# Mutating a nanobody against a LuxR-family regulator

A lysine on one of the target's helices met three nanobody side chains at once: two phenylalanines lay against it, and a glutamine hydrogen-bonded to it. That target was a LuxR-family transcriptional regulator from Olsenella, possibly a single domain of it.

Target sequence: MAGQSVLEGEVLERATTLGGSVVTGDESALAPLSQREREVVRLVSEGLDNSQIAARLFLSEGTVRNHISAILAKLALRNRTQIAVFYYKRCQ

Starting nanobody (VHH): EVQLVESGGGQVETGGSLRLSCQASGSISSLEQVAWFRQRPGKEREFVATIRISSGSTTYGSSVKGRFTISRDNAKSTVYLQMNSLKPEDTAVYYCYADSEDENSWGQGTQVTVSS

The nanobody's CDR1 and CDR2 loops faced target residues Ala31 to Gln35. CDR3 reached target Arg36 and the helix around His67, while framework residues Phe37 and Phe47 covered the lysine, target Lys74. Numbering is sequential along each chain and follows no antibody scheme.

Every structure and effect here came from a computer model's assessment of the interface, with nothing measured. In each round, a script mutated the best nanobody so far, called the template.

## Round 1: p.Tyr97Arg and p.Asp102Asn

In CDR3, Tyr97 hydrogen-bonded to target His67 and rested on Ala70, while the binder's Asp102 grazed target Leu59 and Thr63. Replacing both was predicted to weaken binding sharply. No reliable pose emerged, perhaps because a flexible, charged arginine covered the alanine less well than a flat ring.

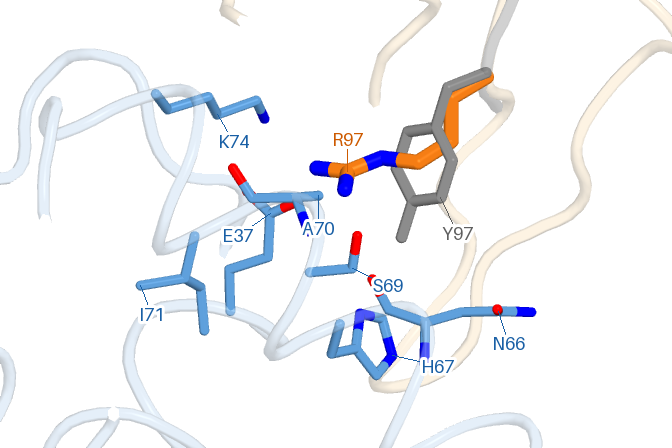
The p.Tyr97Arg mutation laid onto the earlier pose, with the old side chain gray, the new one orange, and target residues including His67 and Ala70 blue. These views use one predicted model apiece and draw its polar contacts as dashes; a bond that most other predictions lack is treated as absent in the text.

## Round 2: p.Arg52Asp and p.Ser100Trp

Arg52 in CDR2 hydrogen-bonded to the target backbone at Ala31 and Leu33, and Ser100 in CDR3 brushed target Arg36. The variant badly underperformed in silico and could not be placed with confidence. Aspartate would remove any repulsion from nearby target Arg38, but its side chain cannot donate those hydrogen bonds, which may have mattered more.

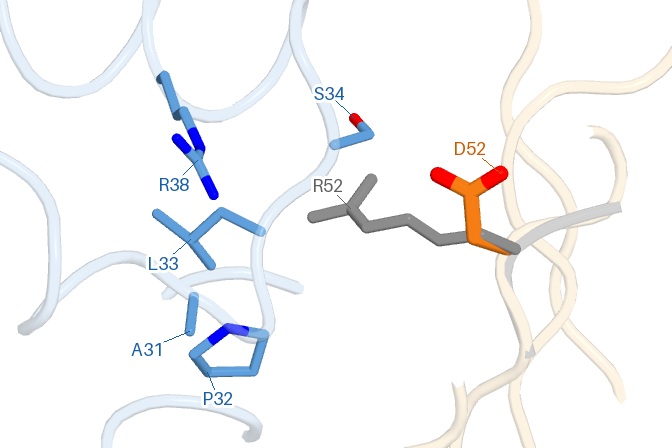
The p.Arg52Asp mutation on the earlier pose, near target Ala31, Leu33 and Arg38.

## Round 3: p.Arg52Lys and p.Tyr97Gly

This pair changed the arginine holding the target backbone and the tyrosine over target Ala70. Predicted binding was far worse, and the pose was uncertain. Lysine keeps the charge but lacks arginine's fan of hydrogen-bond donors, and glycine leaves nothing to pack. Either loss could have been responsible.

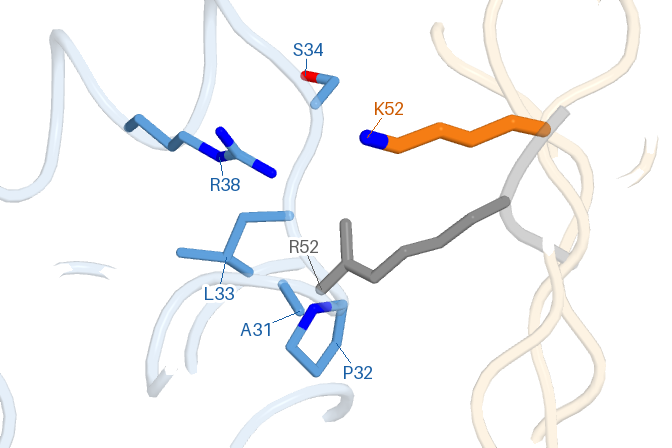
The p.Arg52Lys mutation beside target Ala31, Leu33 and Arg38.

## Round 4: p.Arg52Leu and p.Asn104Leu

Leucines replaced the binder's backbone-binding Arg52 and CDR3's Asn104, which hydrogen-bonded to target Asn66, His67 and the Thr63 backbone. The design was predicted to bind much worse. It gave no dependable complex, plausibly because leucine side chains cannot hydrogen-bond at either spot.

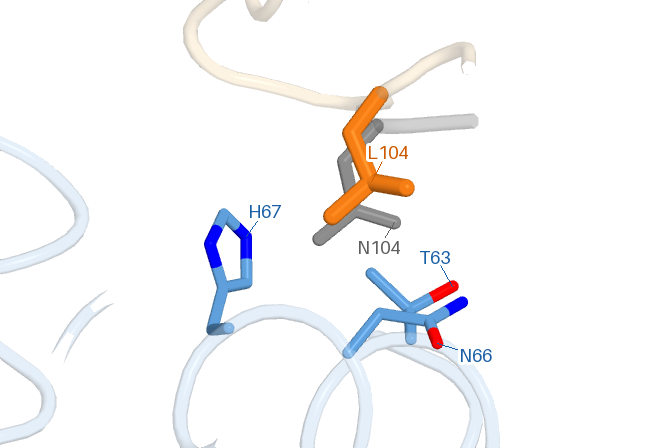
The p.Asn104Leu mutation against target Thr63, Asn66 and His67.

## Round 5: p.Ser100Asp and p.Glu101Gln

Both CDR3 residues faced target Arg36, Ser100 touching it lightly and Glu101 bonding to it through a backbone hydrogen bond. Together, the mutations were predicted to strengthen binding, and this became the template.

Asp100 and Gln101 kept those contacts, and CDR2's Thr50 gained packing against target Pro32. Net charge was unchanged, so moving the acid along the loop may have suited a surface bearing both Arg36 and Glu39. Neither mutation was tested alone.

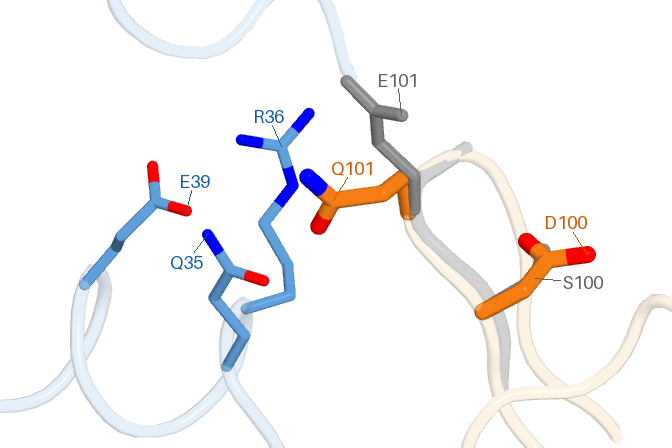
The p.Ser100Asp and p.Glu101Gln mutations near target Gln35, Arg36 and Glu39.

## Round 6: p.Tyr97Val and p.Gln101Tyr

In the new template, Tyr97 lay on target Ala70 and Gln101 made the backbone bond with target Arg36. This variant underperformed by a wide margin in silico. Its placement was unresolved, though valine may have been too short to reach the helix.

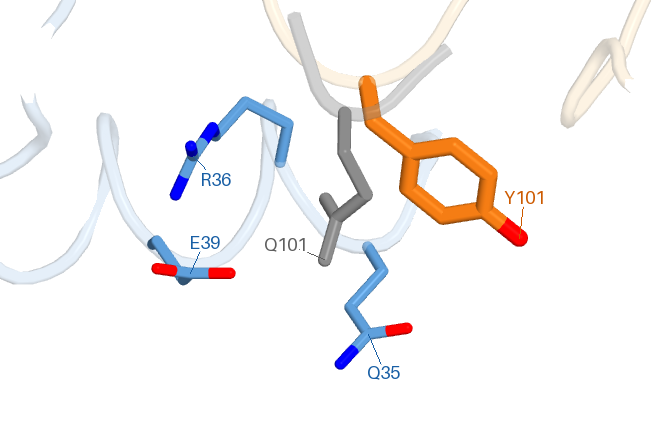
The p.Gln101Tyr mutation on the earlier pose, beside target Gln35, Arg36 and Glu39.

## Round 7: p.Thr50Trp and p.Arg52Phe

Aromatic rings replaced two CDR2 residues: Thr50, which sat against target Pro32, and Arg52, which bonded to the backbone on either side of that proline. Modelled binding weakened greatly, leaving no trustworthy pose. The rings may have crowded the target loop while giving up hydrogen bonds to it.

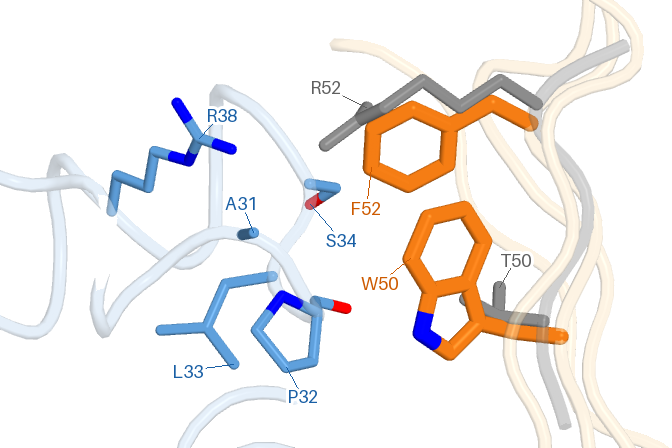
The p.Thr50Trp and p.Arg52Phe mutations around target Ala31, Pro32 and Leu33.

## Round 8: p.Glu32Ser and p.Gln101Glu

CDR1's Glu32 lay along target Ser34 and Gln35, bonding to the latter's backbone. The binder's Gln101, next to target Arg36, reverted to glutamate. The pair was predicted to bind far worse, with no convincing pose. Serine may have lacked the reach, or the unbroken acidic run at binder positions 99 to 103 may have been unfavorable.

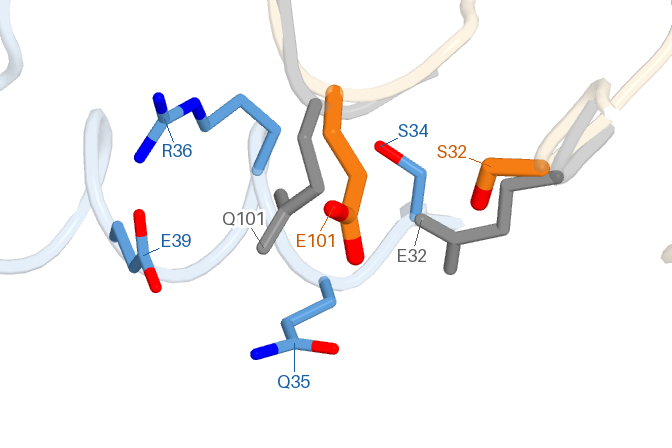
The p.Glu32Ser and p.Gln101Glu mutations near target Ser34, Gln35 and Arg36.

## Round 9: p.Gln33Lys and p.Thr59Val

Gln33 in CDR1 bridged two parts of the target, hydrogen-bonding to Lys74 and the Pro32 backbone while leaning on Ser34. CDR2's Thr59 touched the same proline. A steep loss of binding was predicted, and the arrangement was unclear. Repulsion between the new lysine and target Lys74 was one possible cause.

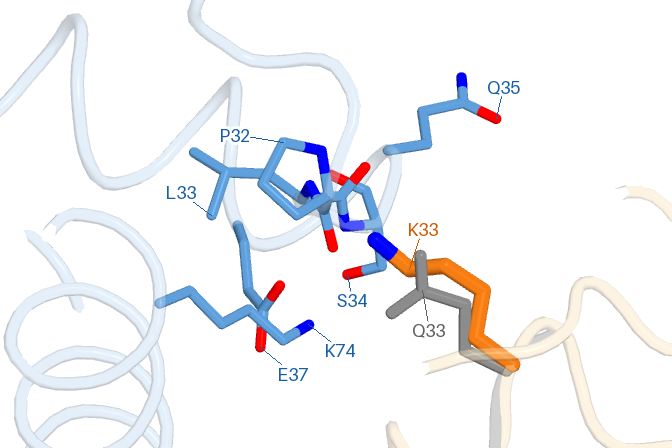
The p.Gln33Lys mutation on the earlier pose, near target Pro32, Ser34 and Lys74.

## Round 10: p.Gln33Glu and p.Thr59Val

The bridging glutamine became glutamate, with valine again replacing the threonine on target Pro32. In silico, the design underperformed heavily.

The binder's Glu33 formed a salt bridge with target Lys74 but also approached the like-charged target Glu37. On the nanobody, Val59 only skimmed the proline, Thr50 no longer packed against it, and Asp99 lost packing with target His67. The salt bridge apparently could not offset these costs, and the valine may have hurt in both this round and the previous one.

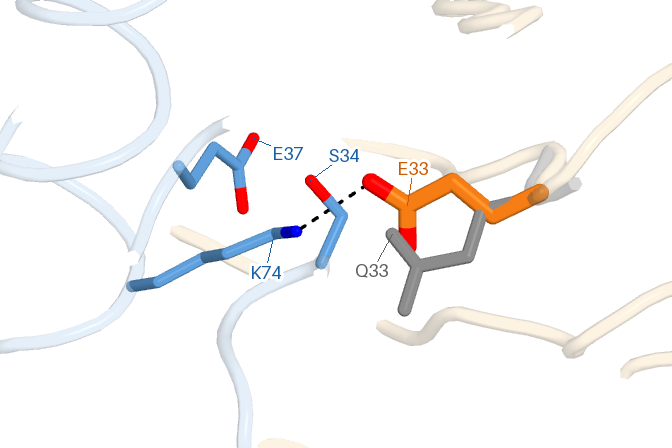
The p.Gln33Glu mutation near target Ser34, Glu37 and Lys74, with the old binder laid onto the new pose.

## Round 11: p.Arg52Ile and p.Gln101Tyr

The template's Arg52 held the backbone of target Ala31 and Leu33, and its Gln101 bonded to target Arg36. Changing both was predicted to weaken binding.

Ile52 settled against target Ser34. Tyr101 kept the backbone bond, lay across target Gln35 and Arg36, and hydrogen-bonded to Glu39. The binder's Glu32 and Gln33 gained hydrogen bonds but shed other contacts, and its Phe47 lost packing with target Pro32. The gains seemingly did not repay the loosened hold around that proline.

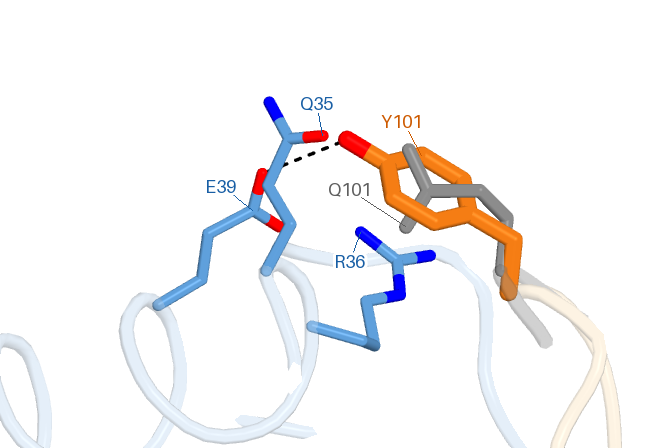
The p.Gln101Tyr mutation with target Gln35, Arg36 and Glu39.

## Round 12: p.Arg52Tyr and p.Tyr97Arg

The binder's arginine at the target loop and its tyrosine on target Ala70 traded identities. Binding was predicted to be much weaker, and no credible complex resulted. The swap preserved composition, suggesting that where each side chain sat mattered.

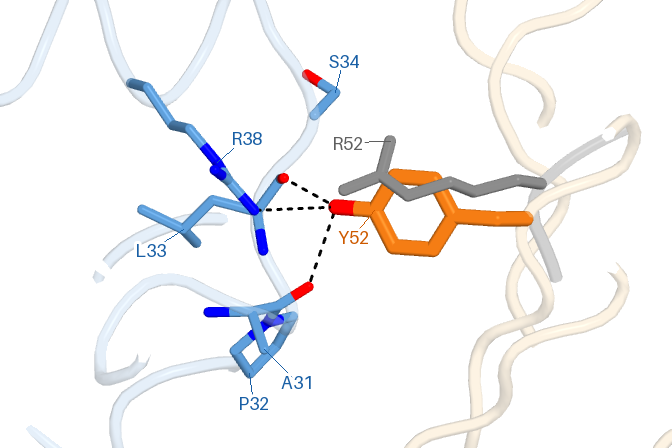
The p.Arg52Tyr mutation next to target Ala31, Leu33 and Arg38.

## Round 13: p.Asp102Ser and p.Glu103Tyr

These CDR3 acids lay at the interface's edge, Asp102 grazing target Arg36, Leu59 and Thr63, and Glu103 just reaching that threonine. The variant outperformed the template in silico and took its place.

Ser102 and Tyr103 also made only glancing contacts, which did not explain the gain. Removing two negative charges may have eased repulsion within a very acidic loop.

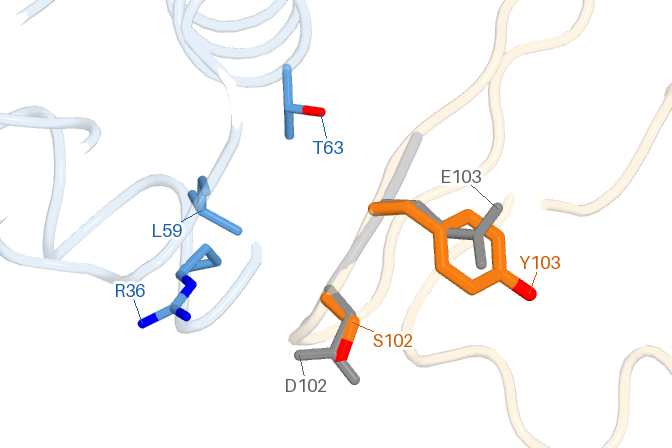
The p.Asp102Ser and p.Glu103Tyr mutations near target Arg36, Leu59 and Thr63.

## Round 14: p.Glu32Asn and p.Tyr97Leu

The binder's Glu32 bonded to the backbone of target Gln35, and its Tyr97 covered target Ala70. Their replacements were predicted to bind far worse, without a settled pose. Both new side chains were shorter and may have missed their partners.

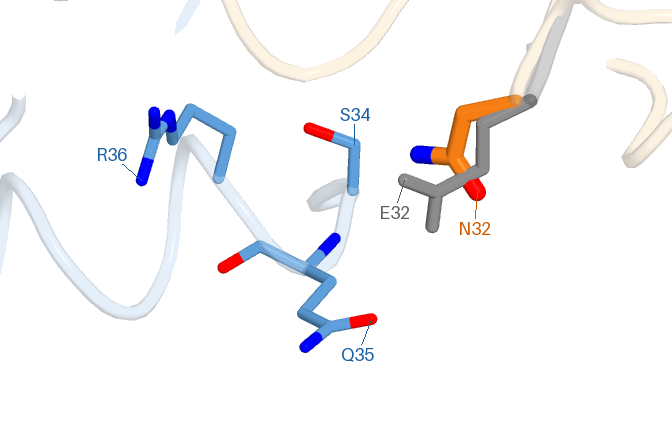
The p.Glu32Asn mutation on the earlier pose, beside target Ser34, Gln35 and Arg36.

## Round 15: p.Gln33Asn and p.Gln101Tyr

Two binder glutamines changed, one linking target Pro32 and Lys74, the other bonding to target Arg36. The computed result was a large weakening of binding.

Asn33 lost the bridge and scarcely met target Ser34, and the binder's Arg52 lost its bond to target Leu33. Tyr101 retained the backbone bond and rested on target Gln35 and Arg36. Asparagine, a carbon shorter than glutamine, probably could not span the gap.

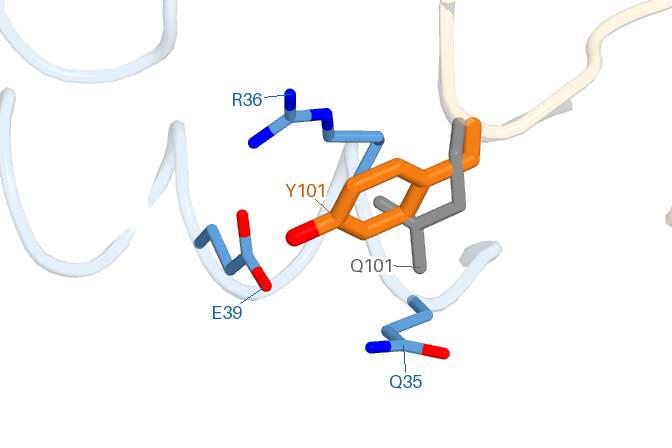
The p.Gln101Tyr mutation alongside target Gln35, Arg36 and Glu39.

## Round 16: p.Thr59Trp and p.Asp99Gln

The binder's Thr59 touched target Pro32, while CDR3's Asp99 hydrogen-bonded to target Ser34, close to the negative Glu37. This design fell far below the template in silico and had no reliable placement. Tryptophan's bulk or a disturbed hydrogen bond may have outweighed any relief of charge repulsion.

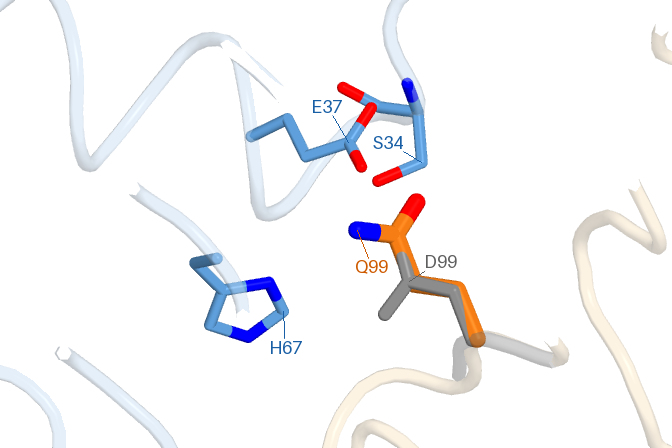
The p.Asp99Gln mutation on the earlier pose, near target Ser34, Glu37 and His67.

## Round 17: p.Gln33His and p.Asn104Asp

Both binder amides had several partners: Gln33 bonded to target Pro32 and Lys74, and Asn104 to target Thr63, Asn66 and His67. Mutating them was predicted to weaken binding severely, leaving the pose in doubt. Aspartate matches asparagine's shape but cannot donate hydrogen bonds, and histidine's rigid ring may have fitted poorly.

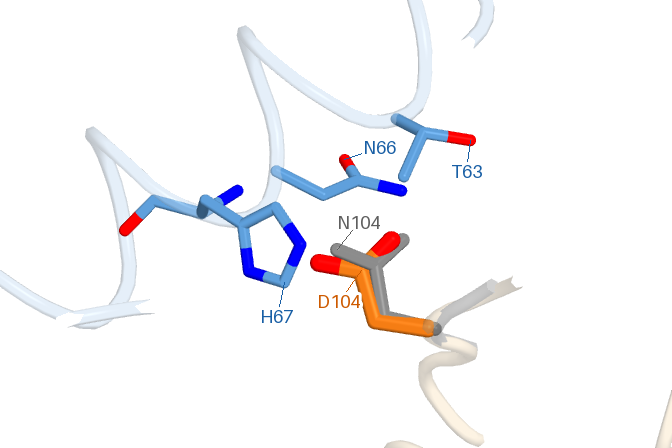
The p.Asn104Asp mutation on the earlier pose, against target Thr63, Asn66 and His67.

## Round 18: p.Gln101Leu and p.Asn104Thr

In CDR3, Gln101 bonded to target Arg36 and Asn104 gripped the helix from target Thr63 to His67. The variant was predicted to bind worse.

Leu101 preserved the backbone bond. Thr104 still lay against target Asn66 and His67 but hydrogen-bonded only to the former. The binder's Gln33 switched a bond from target Pro32 to Glu37, and its Trp106 lost packing with target Ala70. A poorer hold on the helix was the likely cost.

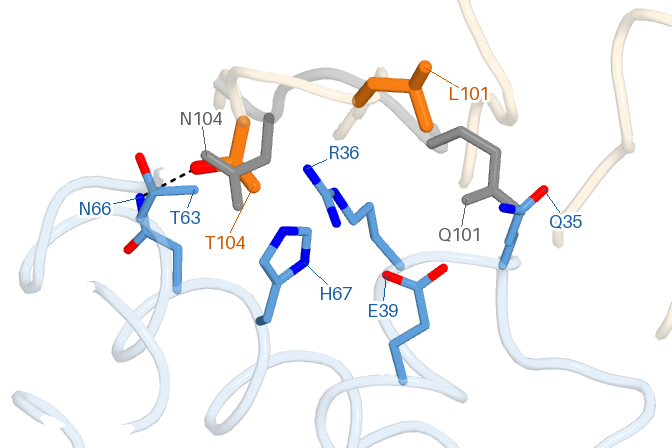
The p.Gln101Leu and p.Asn104Thr mutations with target Arg36, Thr63, Asn66 and His67.

## The final design

The best design came from round 13 and carried p.Ser100Asp, p.Glu101Gln, p.Asp102Ser and p.Glu103Tyr. It was predicted to bind far better than the start, with moderate confidence in its interface.

Final sequence: EVQLVESGGGQVETGGSLRLSCQASGSISSLEQVAWFRQRPGKEREFVATIRISSGSTTYGSSVKGRFTISRDNAKSTVYLQMNSLKPEDTAVYYCYADDQSYNSWGQGTQVTVSS

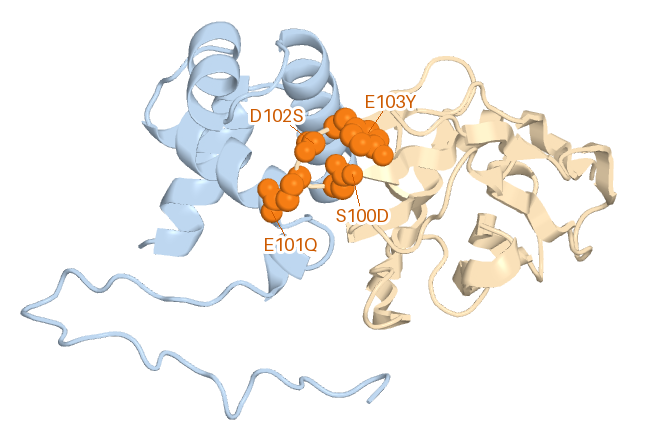
The final complex, with the target pale blue, the binder pale orange and side chains that differ from the start as orange spheres.

## What this target wants

The predictions favored polar binder side chains of particular length: Glu32 and Arg52 to reach the target backbone, Gln33 to link target Pro32 and Lys74, Asp99 for target Ser34, and Asn104 for the helix. They also favored keeping the binder's aromatic Phe37, Phe47, Tyr97 and Trp106 over the target's Ala70-to-Lys74 patch, with small threonines at positions 50 and 59 against the proline. Because mutations came in pairs, these individual roles remain inferences.

Changes to avoid, by the same predictions, included shortening those hydrogen-bonding side chains, charging position 33 and adding bulky rings to CDR2. The modelled gains came at CDR3 positions 100 to 103, in a loop that ended up less acidic while keeping its backbone bond to target Arg36.